Biochemist: The target is a bacterial AMP-activated protein kinase glycogen-binding domain-containing protein.

Target sequence: MATHNAGKKKVVFSCKANPGDEVFIAGSFNDWEPAAIPLVDEKGDGNFQKTLFLPKGRHEYKFVINGVWSLDTSCPEWTSNGMGSLNSVIDVQ

Starting nanobody: QVQLQESGGGLVQAGGSLRLSCAASGSISGGAMYTWYRQAPGKQREWVATMGGDGKLKYASSVEGRFTLSRDNAKNTVYLQMNSLKPEDTAVYYCNLAVDYRDYWGQGTQVTVSS

Predicted complex (target, then binder):
């Protein structure tokens, strides 16, 4: 239903990995659940993508690649998560 | 495949200085992020400082003004200059490199600051 996206902005997330990998995104927007939001490699070339509709404002996230958490290394913003690692940061305008 | 080697740790009196090195081997693409973490016995790993892929530097408030990051691109090495050291800086210091959606960790170097 289109109404659940009202007031949200379209954001495309991209991640490079190997064809056949399992790639997810987790962040403040999904309570950091590691396997709930998959990215898809539509071309089979290792370019995984997912479009999310996010409220304006600051969101923190990481990718989960074959069960391993990683930063979005294409994202220029990061912050300490207070748990001995970093999160990627996007500020949706 | 990337391998990291930390060096430069040791025993120093409070108020002293040390320079840690994080030397990376292998092929490293642009936009690599280097982070120093530290962990004292029985404590959670603590973020210390990060050099972002664009060169932007951030420091934990506990070390800002005392610690300085720098880089030698020819040696593929990042340095952490630690001045005005305090006993609470005692920890194993770890270098992390994040690049191409992968994290690489060194084995750590011990820093001990005596009072």
């Amino acid at each position: 239903m289109a109404t659940h996206n009202a007031g949200k902005k379209k954001v495309v997330f991209s991640c490079k990995a190997n064809p056949g990998d399992e790639v997810f995104i987790a962040g403040s927007f999904n309570d950091w659940e590691p396997a709930a939001i998959p990215l898809v490699d539509e071309k089979g070339d290792g370019n995984f993508q997912k479009t999310l509709f996010l409220p304006k404002g600051r969101h923190e996230y990481k990718f989960v690649i074959n069960g391993v958490w990683s930063l979005d290394t294409s994202c220029p913003e990061w912050t300490s998560n207070g748990m001995g690692s970093l999160n990627s940061v996007i500020d949706v305008q | 495949q990337v391998q990291l080697q930390e060096s430069g740790g040791g025993l120093v009196q409070a108020g002293g200085s040390l320079r840690l090195s994080c030397a990376a081997s292998g092929s490293i693409s642009g936009g690599a992020m280097y982070t120093w973490y530290r962990q004292a016995p029985g404590k959670q790993r603590e973020w210390v400082a990060t050099m972002g892929g664009d060169g932007k530097l951030k420091y934990a408030s506990s070390v800002e003004g005392r610690f300085t990051l720098s880089r030698d691109n020819a040696k593929n090495t990042v340095y952490l200059q630690m001045n005005s050291l305090k006993p609470e800086d005692t920890a194993v210091y770890y270098c992390n490199l994040a690049v191409d959606y992968r994290d690489y960790w060194g084995q750590g170097t011990q820093v001990t600051v005596s009072s």

Structural biologist: All structures and binding effects here are model predictions, so experiments might show something different.

Biochemist: Numbering each chain sequentially, does p.Gly31Pro/p.Tyr34Trp in the nanobody favour or disfavour binding?

Structural biologist: It favours predicted binding and becomes the baseline. Neither CDR1 residue has a steady target contact beforehand. Afterwards, Pro31 only grazes the target's Thr73 and Trp34 still makes none, so the contacts don't explain the gain. Proline may stiffen the loop, but I can't separate the substitutions.

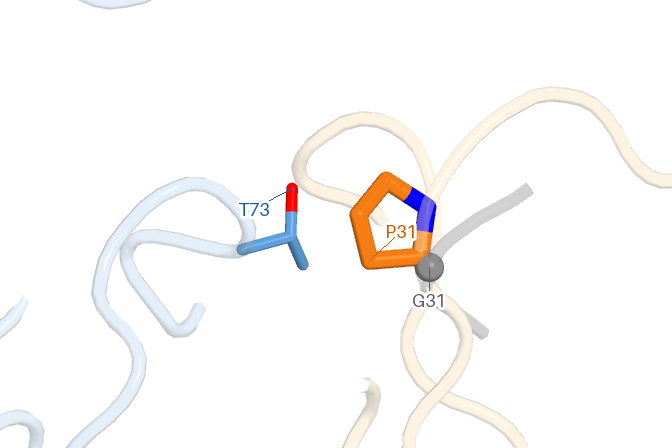
The p.Gly31Pro substitution beside Thr73, with the old side chain gray, the new one orange and target residues blue. The close-ups each come from a single predicted structure, whose polar contacts are dashed; the text follows the consensus of the predictions, so the two can differ.

Biochemist: Briefly, p.Gly53Leu/p.Asp103Glu and binding?

Structural biologist: The pair improves it in the model, and both are kept. Neither original residue has a steady contact. In CDR2, Leu53 now rests against the target's Thr73 and Cys75. In CDR3, Glu103 forms a salt bridge with target Lys62, touches Ser70 and Leu71, and hydrogen-bonds to the Leu71 backbone, plausibly because glutamate reaches farther than aspartate. The binder's Trp47 gains contact with target Trp78, while its Lys56 and Lys58 lose some interactions around Glu77 and Trp78. Either substitution could contribute.

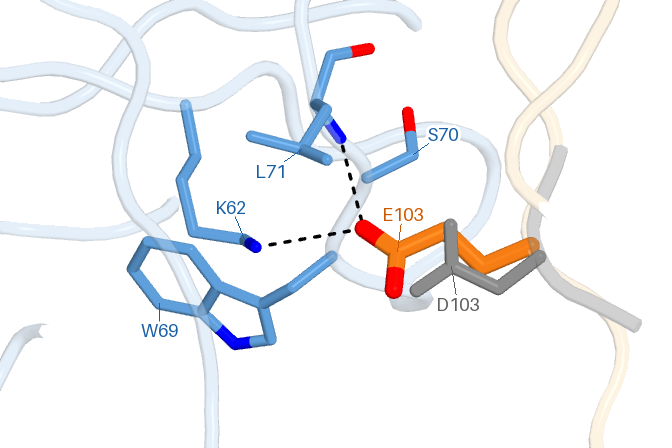
The p.Asp103Glu substitution with target Lys62, Trp69, Ser70 and Leu71.

Biochemist: Would swapping the baseline for p.Asp100Asn/p.Tyr101Val improve our hit?

Structural biologist: No, it's a large predicted setback, with no reliable binding arrangement. In the baseline's CDR3, Asp100 only brushes the target's Lys16 and Thr73. Tyr101, however, nestles against Cys15, Lys16, Phe63 and Asp72, while its backbone hydrogen-bonds to Ser70 and Thr73. Valine is probably too small to replace that ring, though this pair doesn't isolate it.

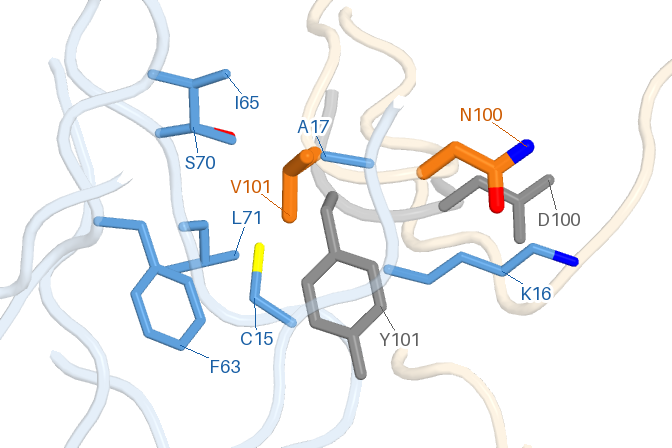
The p.Asp100Asn/p.Tyr101Val substitutions with target residues including Cys15, Lys16, Phe63 and Ser70.

Biochemist: True or false: with p.Asp100Lys, the nanobody no longer binds as well as the baseline.

Structural biologist: True, it's predicted to bind far less well, and the model can't place it with confidence. Asp100's light contacts hardly explain that. My inference is that a long, positive side chain is unwelcome near the target's Lys16, or that it disturbs the loop carrying Tyr101.

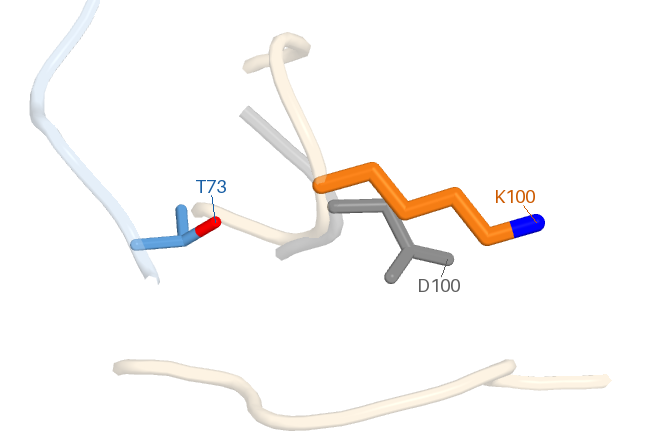
The p.Asp100Lys substitution beside target Thr73.

Biochemist: Is p.Tyr101Trp/p.Glu103Ile a good idea or a bad one for binding?

Structural biologist: A bad one, as computed binding drops sharply and the complex becomes uncertain. Tryptophan is aromatic but may be too bulky for tyrosine's place by the target's Cys15 and Phe63. Isoleucine can't reproduce Glu103's salt bridge to Lys62. Either could be responsible.

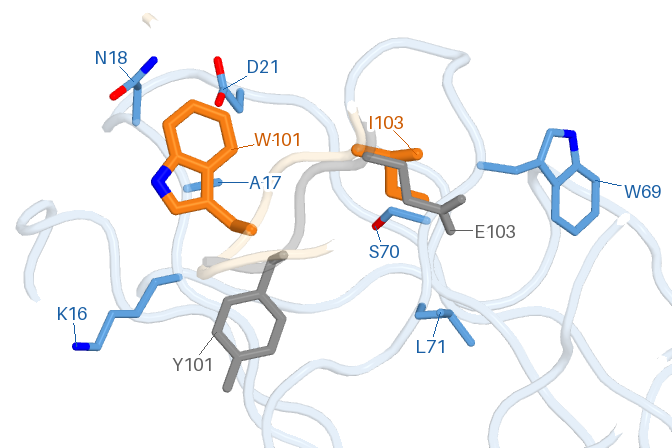
The p.Tyr101Trp/p.Glu103Ile substitutions, overlaid on the baseline pose, with target residues including Lys16, Trp69, Ser70 and Leu71.

Biochemist: Does p.Tyr101Glu/p.Glu103Asp still hold onto the target as well?

Structural biologist: No, its predicted hold is much weaker, with no dependable pose. Glutamate puts a charge where Tyr101's ring meets the target's nonpolar Cys15 and Phe63. Aspartate restores the shorter residue that had no steady contact at 103. Both plausibly cost something.

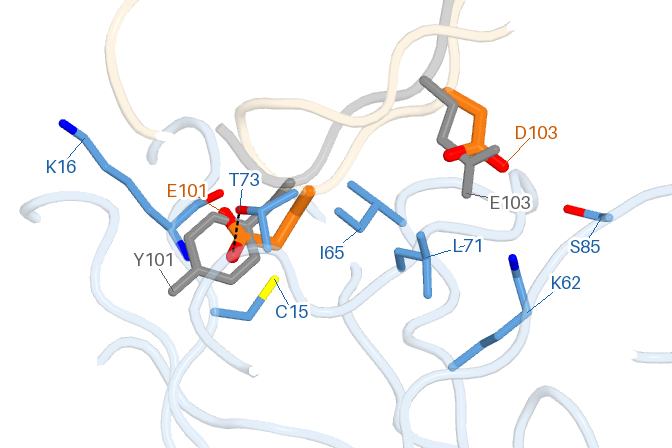
The p.Tyr101Glu/p.Glu103Asp substitutions with target residues including Cys15, Lys16, Lys62 and Leu71.

Biochemist: What about p.Tyr101Met/p.Arg102Tyr, favourable or unfavourable?

Structural biologist: Strongly unfavourable in the prediction, which settles on no convincing complex. The binder's Arg102 only skims target Asn18, whereas Tyr101 is extensively engaged. I suspect flexible methionine is a poor substitute for a flat ring, but the change at 102 may matter too.

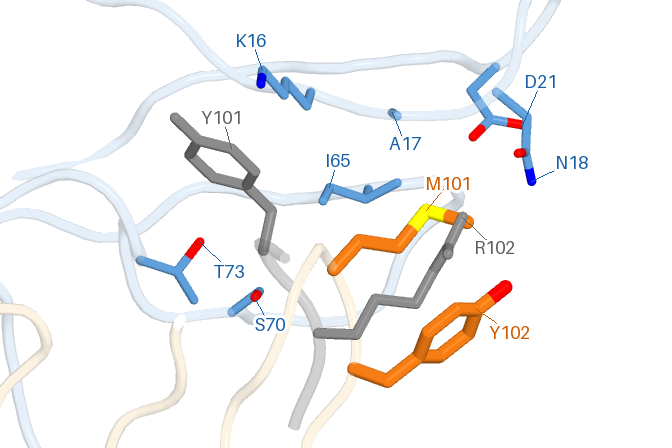
The p.Tyr101Met/p.Arg102Tyr substitutions with target residues including Lys16, Asn18, Ile65 and Ser70.

Biochemist: And the effect of p.Met33Leu/p.Lys58Leu?

Structural biologist: It severely impairs modelled binding. In CDR1, Met33 spans the target's Leu71 and Trp78, but Leu33 reaches only Trp78. In CDR2, Leu58 lies against Trp78 as the lysine does, and the binder's Leu53 loses Thr73. Poorer coverage at 33 is a plausible cause, although removing the charge at 58 could contribute.

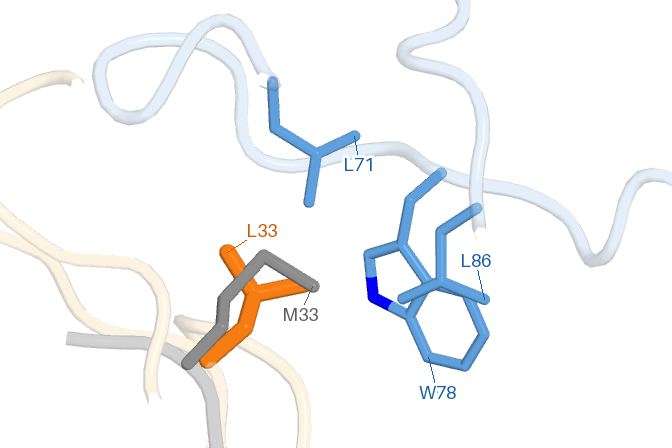
The p.Met33Leu substitution with target Leu71, Trp78 and Leu86.

Biochemist: Would switching to p.Met33Phe improve our hit?

Structural biologist: Yes, it's a predicted improvement and becomes the baseline. Phe33 keeps the target's Leu71 and Trp78 and adds Thr73, suggesting that a broad ring fills this largely hydrophobic patch better. The binder's Lys56 now pairs with Glu77 and leans on Trp78, and Lys58 regains its hydrogen bond to the Trp78 backbone. In exchange, the binder's Trp47 loses Trp78, Leu53 loses Thr73, and Glu103 stops nestling against Leu71 while keeping its hydrogen bond there.

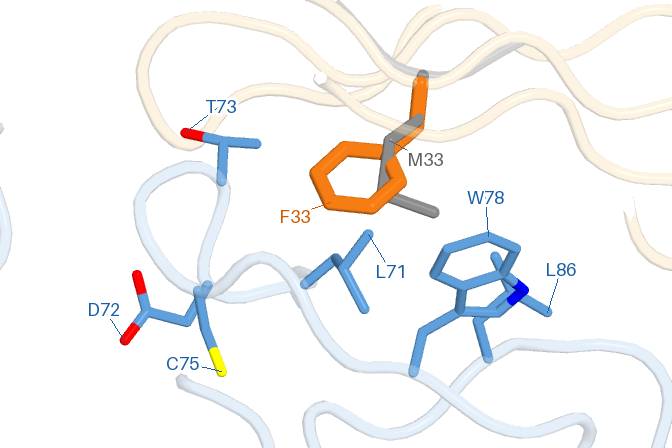
The p.Met33Phe substitution with target residues including Leu71, Thr73 and Trp78.

Biochemist: True or false: p.Glu103Asn binds less well than this baseline.

Structural biologist: True, far less well by prediction. Glu103's salt bridge to the target's Lys62 and hydrogen bond to the Leu71 backbone give way to hydrogen bonds with Ser70 and the Trp69 backbone. These apparently don't compensate, suggesting that the site prefers glutamate's combination of reach and charge.

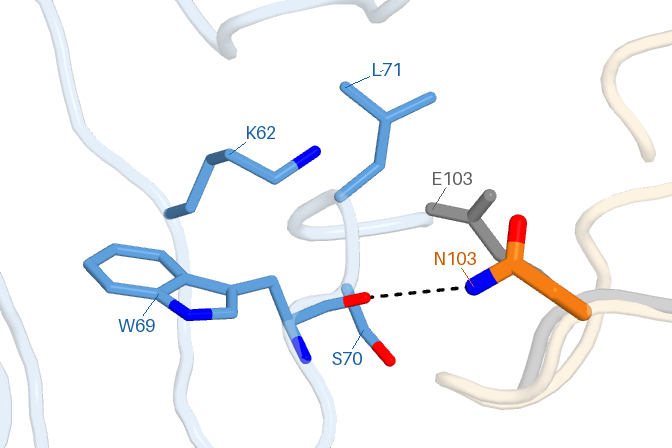
The p.Glu103Asn substitution with target Lys62, Trp69, Ser70 and Leu71.

Biochemist: Good idea or bad, p.Leu53Ser/p.Tyr101Arg?

Structural biologist: Bad, with a steep fall in predicted binding. Leu53 sits against the target's Pro76 in this baseline, and serine scarcely reaches it. Arg101 contacts Lys16 and Ile65 and hydrogen-bonds to the Lys16 backbone, but loses Cys15, Phe63, Asp72 and the bond to Thr73. The binder's Phe33 picks up Pro76, yet Trp47 and Thr50 lose Leu86, and Glu103 loses its salt bridge. The interface seems to loosen broadly, and I can't apportion the blame.

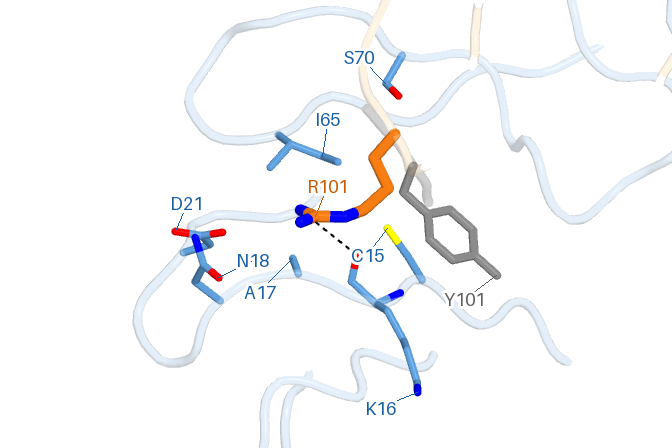
The p.Tyr101Arg substitution with target residues including Cys15, Lys16, Ile65 and Ser70.

Biochemist: Does p.Lys58Tyr/p.Glu103Met hold on as well as the baseline?

Structural biologist: No, it's expected to hold far less well, and its placement is uncertain. Lys58 lies along the target's Trp78 and hydrogen-bonds to its backbone, an arrangement a rigid tyrosine may not match. Methionine at 103 has length but no charge for Lys62. Both changes are suspects.

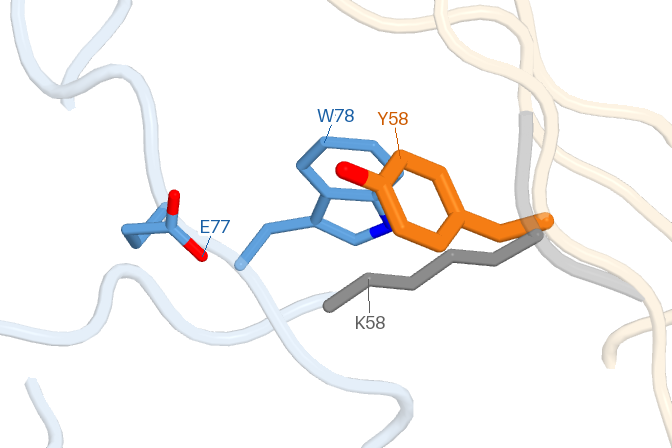
The p.Lys58Tyr substitution, overlaid on the baseline pose, with target Glu77 and Trp78.

Biochemist: Does p.Lys56Leu favour or disfavour binding?

Structural biologist: Neither, according to the model, so the baseline stays. Leucine gives up this CDR2 lysine's salt bridge to the target's Glu77 but still rests on Trp78. The bridge may contribute little, or better hydrophobic contact may offset its loss.

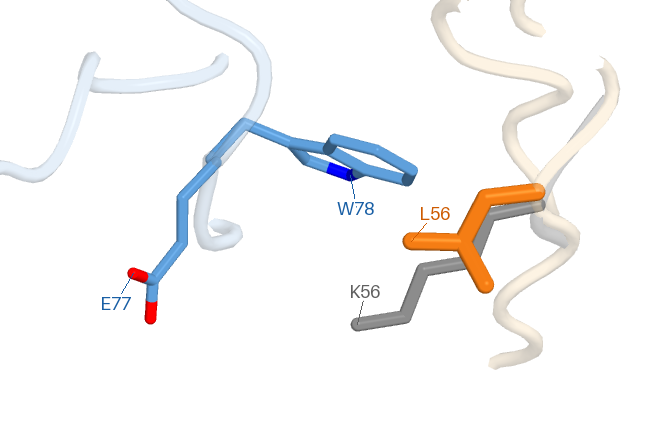
The p.Lys56Leu substitution with target Glu77 and Trp78.

Biochemist: Briefly, what does p.Thr50Arg/p.Arg102Glu do?

Structural biologist: It greatly impairs predicted binding, leaving no trustworthy pose. Thr50 in CDR2 fits against the target's Trp78 and Leu86, where a long, charged arginine could be hard to accommodate. Arg102 only brushes target Asn18 and Ser70, but reversing its charge might also upset CDR3.

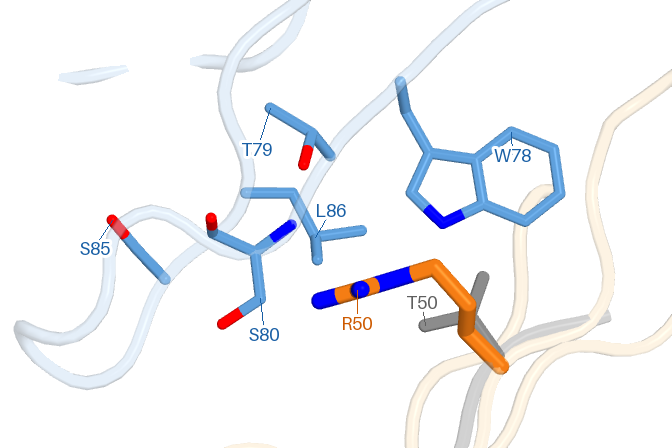
The p.Thr50Arg substitution, overlaid on the baseline pose, with target residues including Trp78, Ser80 and Leu86.

Biochemist: Would moving to p.Val99Gln/p.Asp100Asn improve our hit?

Structural biologist: No, it's a lateral change in the predictions and isn't kept. Gln99 grazes the target's Thr73 as valine does, and Asn100 preserves the backbone hydrogen bond that Asp100 now makes to Thr73. Tolerance of Asn100 here points toward Val101 as the problem in that earlier pair. The binder's Tyr101 loses its bond to Ser70 and Glu103 its salt bridge, without evident cost, so that bridge alone probably doesn't explain glutamate's value.

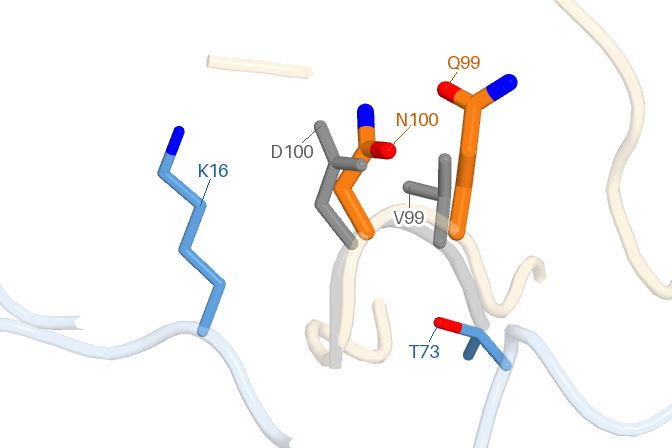
The p.Val99Gln/p.Asp100Asn substitutions with target Lys16 and Thr73.

Biochemist: True or false: p.Lys56Met/p.Glu103Leu no longer binds as well as the baseline.

Structural biologist: True, modelled binding is much poorer, with no clear docking arrangement. Since position 56 tolerates leucine, I suspect Leu103, whose side chain can neither pair with the target's Lys62 nor hydrogen-bond to the Leu71 backbone. Met56 isn't tested alone, though.

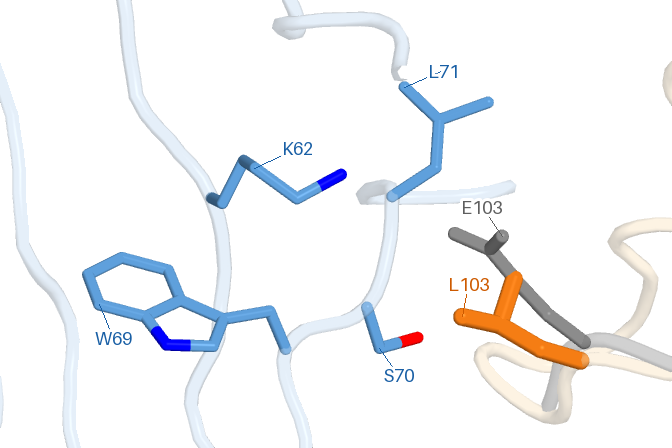
The p.Glu103Leu substitution, overlaid on the baseline pose, with target Lys62, Trp69, Ser70 and Leu71.

Biochemist: Is p.Phe33Val/p.Tyr101Ile a good or bad idea?

Structural biologist: Bad, since computed binding falls heavily and no credible pose emerges. Smaller, branched side chains replace both the ring covering the target's Leu71, Thr73 and Trp78 and the ring beside Cys15 and Phe63. Hydrophobicity without the matching size and shape seems insufficient, though the effects can't be separated.

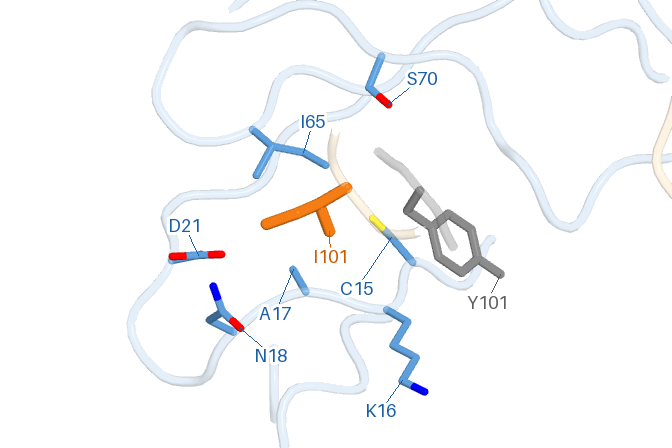
The p.Tyr101Ile substitution with target residues including Cys15, Lys16, Ile65 and Ser70.

Biochemist: Which design comes out best overall?

Structural biologist: The one carrying p.Gly31Pro/p.Met33Phe/p.Tyr34Trp/p.Gly53Leu/p.Asp103Glu. It's predicted to bind far better than the start, with a confidently modelled interface.

Final sequence: QVQLQESGGGLVQAGGSLRLSCAASGSISGPAFWTWYRQAPGKQREWVATMGLDGKLKYASSVEGRFTLSRDNAKNTVYLQMNSLKPEDTAVYYCNLAVDYREYWGQGTQVTVSS

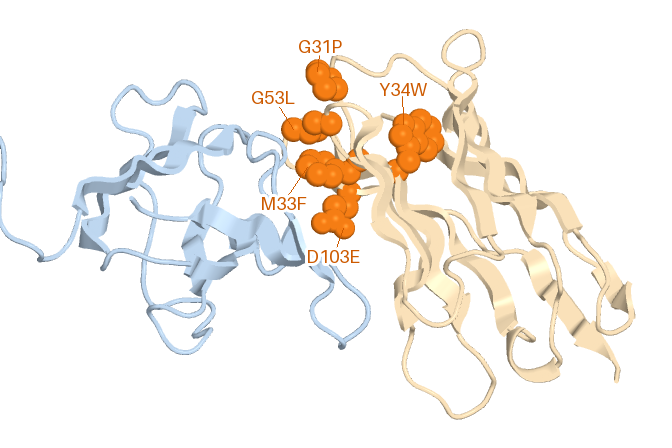
The final complex, with the target pale blue, the binder pale orange and side chains differing from the start as orange spheres.

Biochemist: So what does this target want from a binder?

Structural biologist: The predictions favour a broad aromatic side chain at binder position 33, with phenylalanine covering the target's Leu71, Thr73 and Trp78. They favour tyrosine at 101 against Cys15, Lys16, Phe63 and Asp72, although every replacement there comes with another substitution. At 103 they favour glutamate, long and polar enough to engage Lys62 and the Leu71 backbone.

Around target Trp78, the favoured design keeps a compact Thr50 and a hydrogen-bonding Lys58, with Leu53 against nearby Pro76. Position 56 accepts lysine or leucine. The framework contributes too, with Tyr37 and Arg45 at target Gly84 and Trp47 against Ser80 and Leu86, though none is varied. Pro31 and Trp34 are retained without a clear structural explanation.

The clearest predicted liabilities are lysine at 100 and asparagine at 103. Paired substitutions also argue against smaller aliphatic residues at 33, arginine at 50, nonpolar residues at 103 and replacing the tyrosine at 101.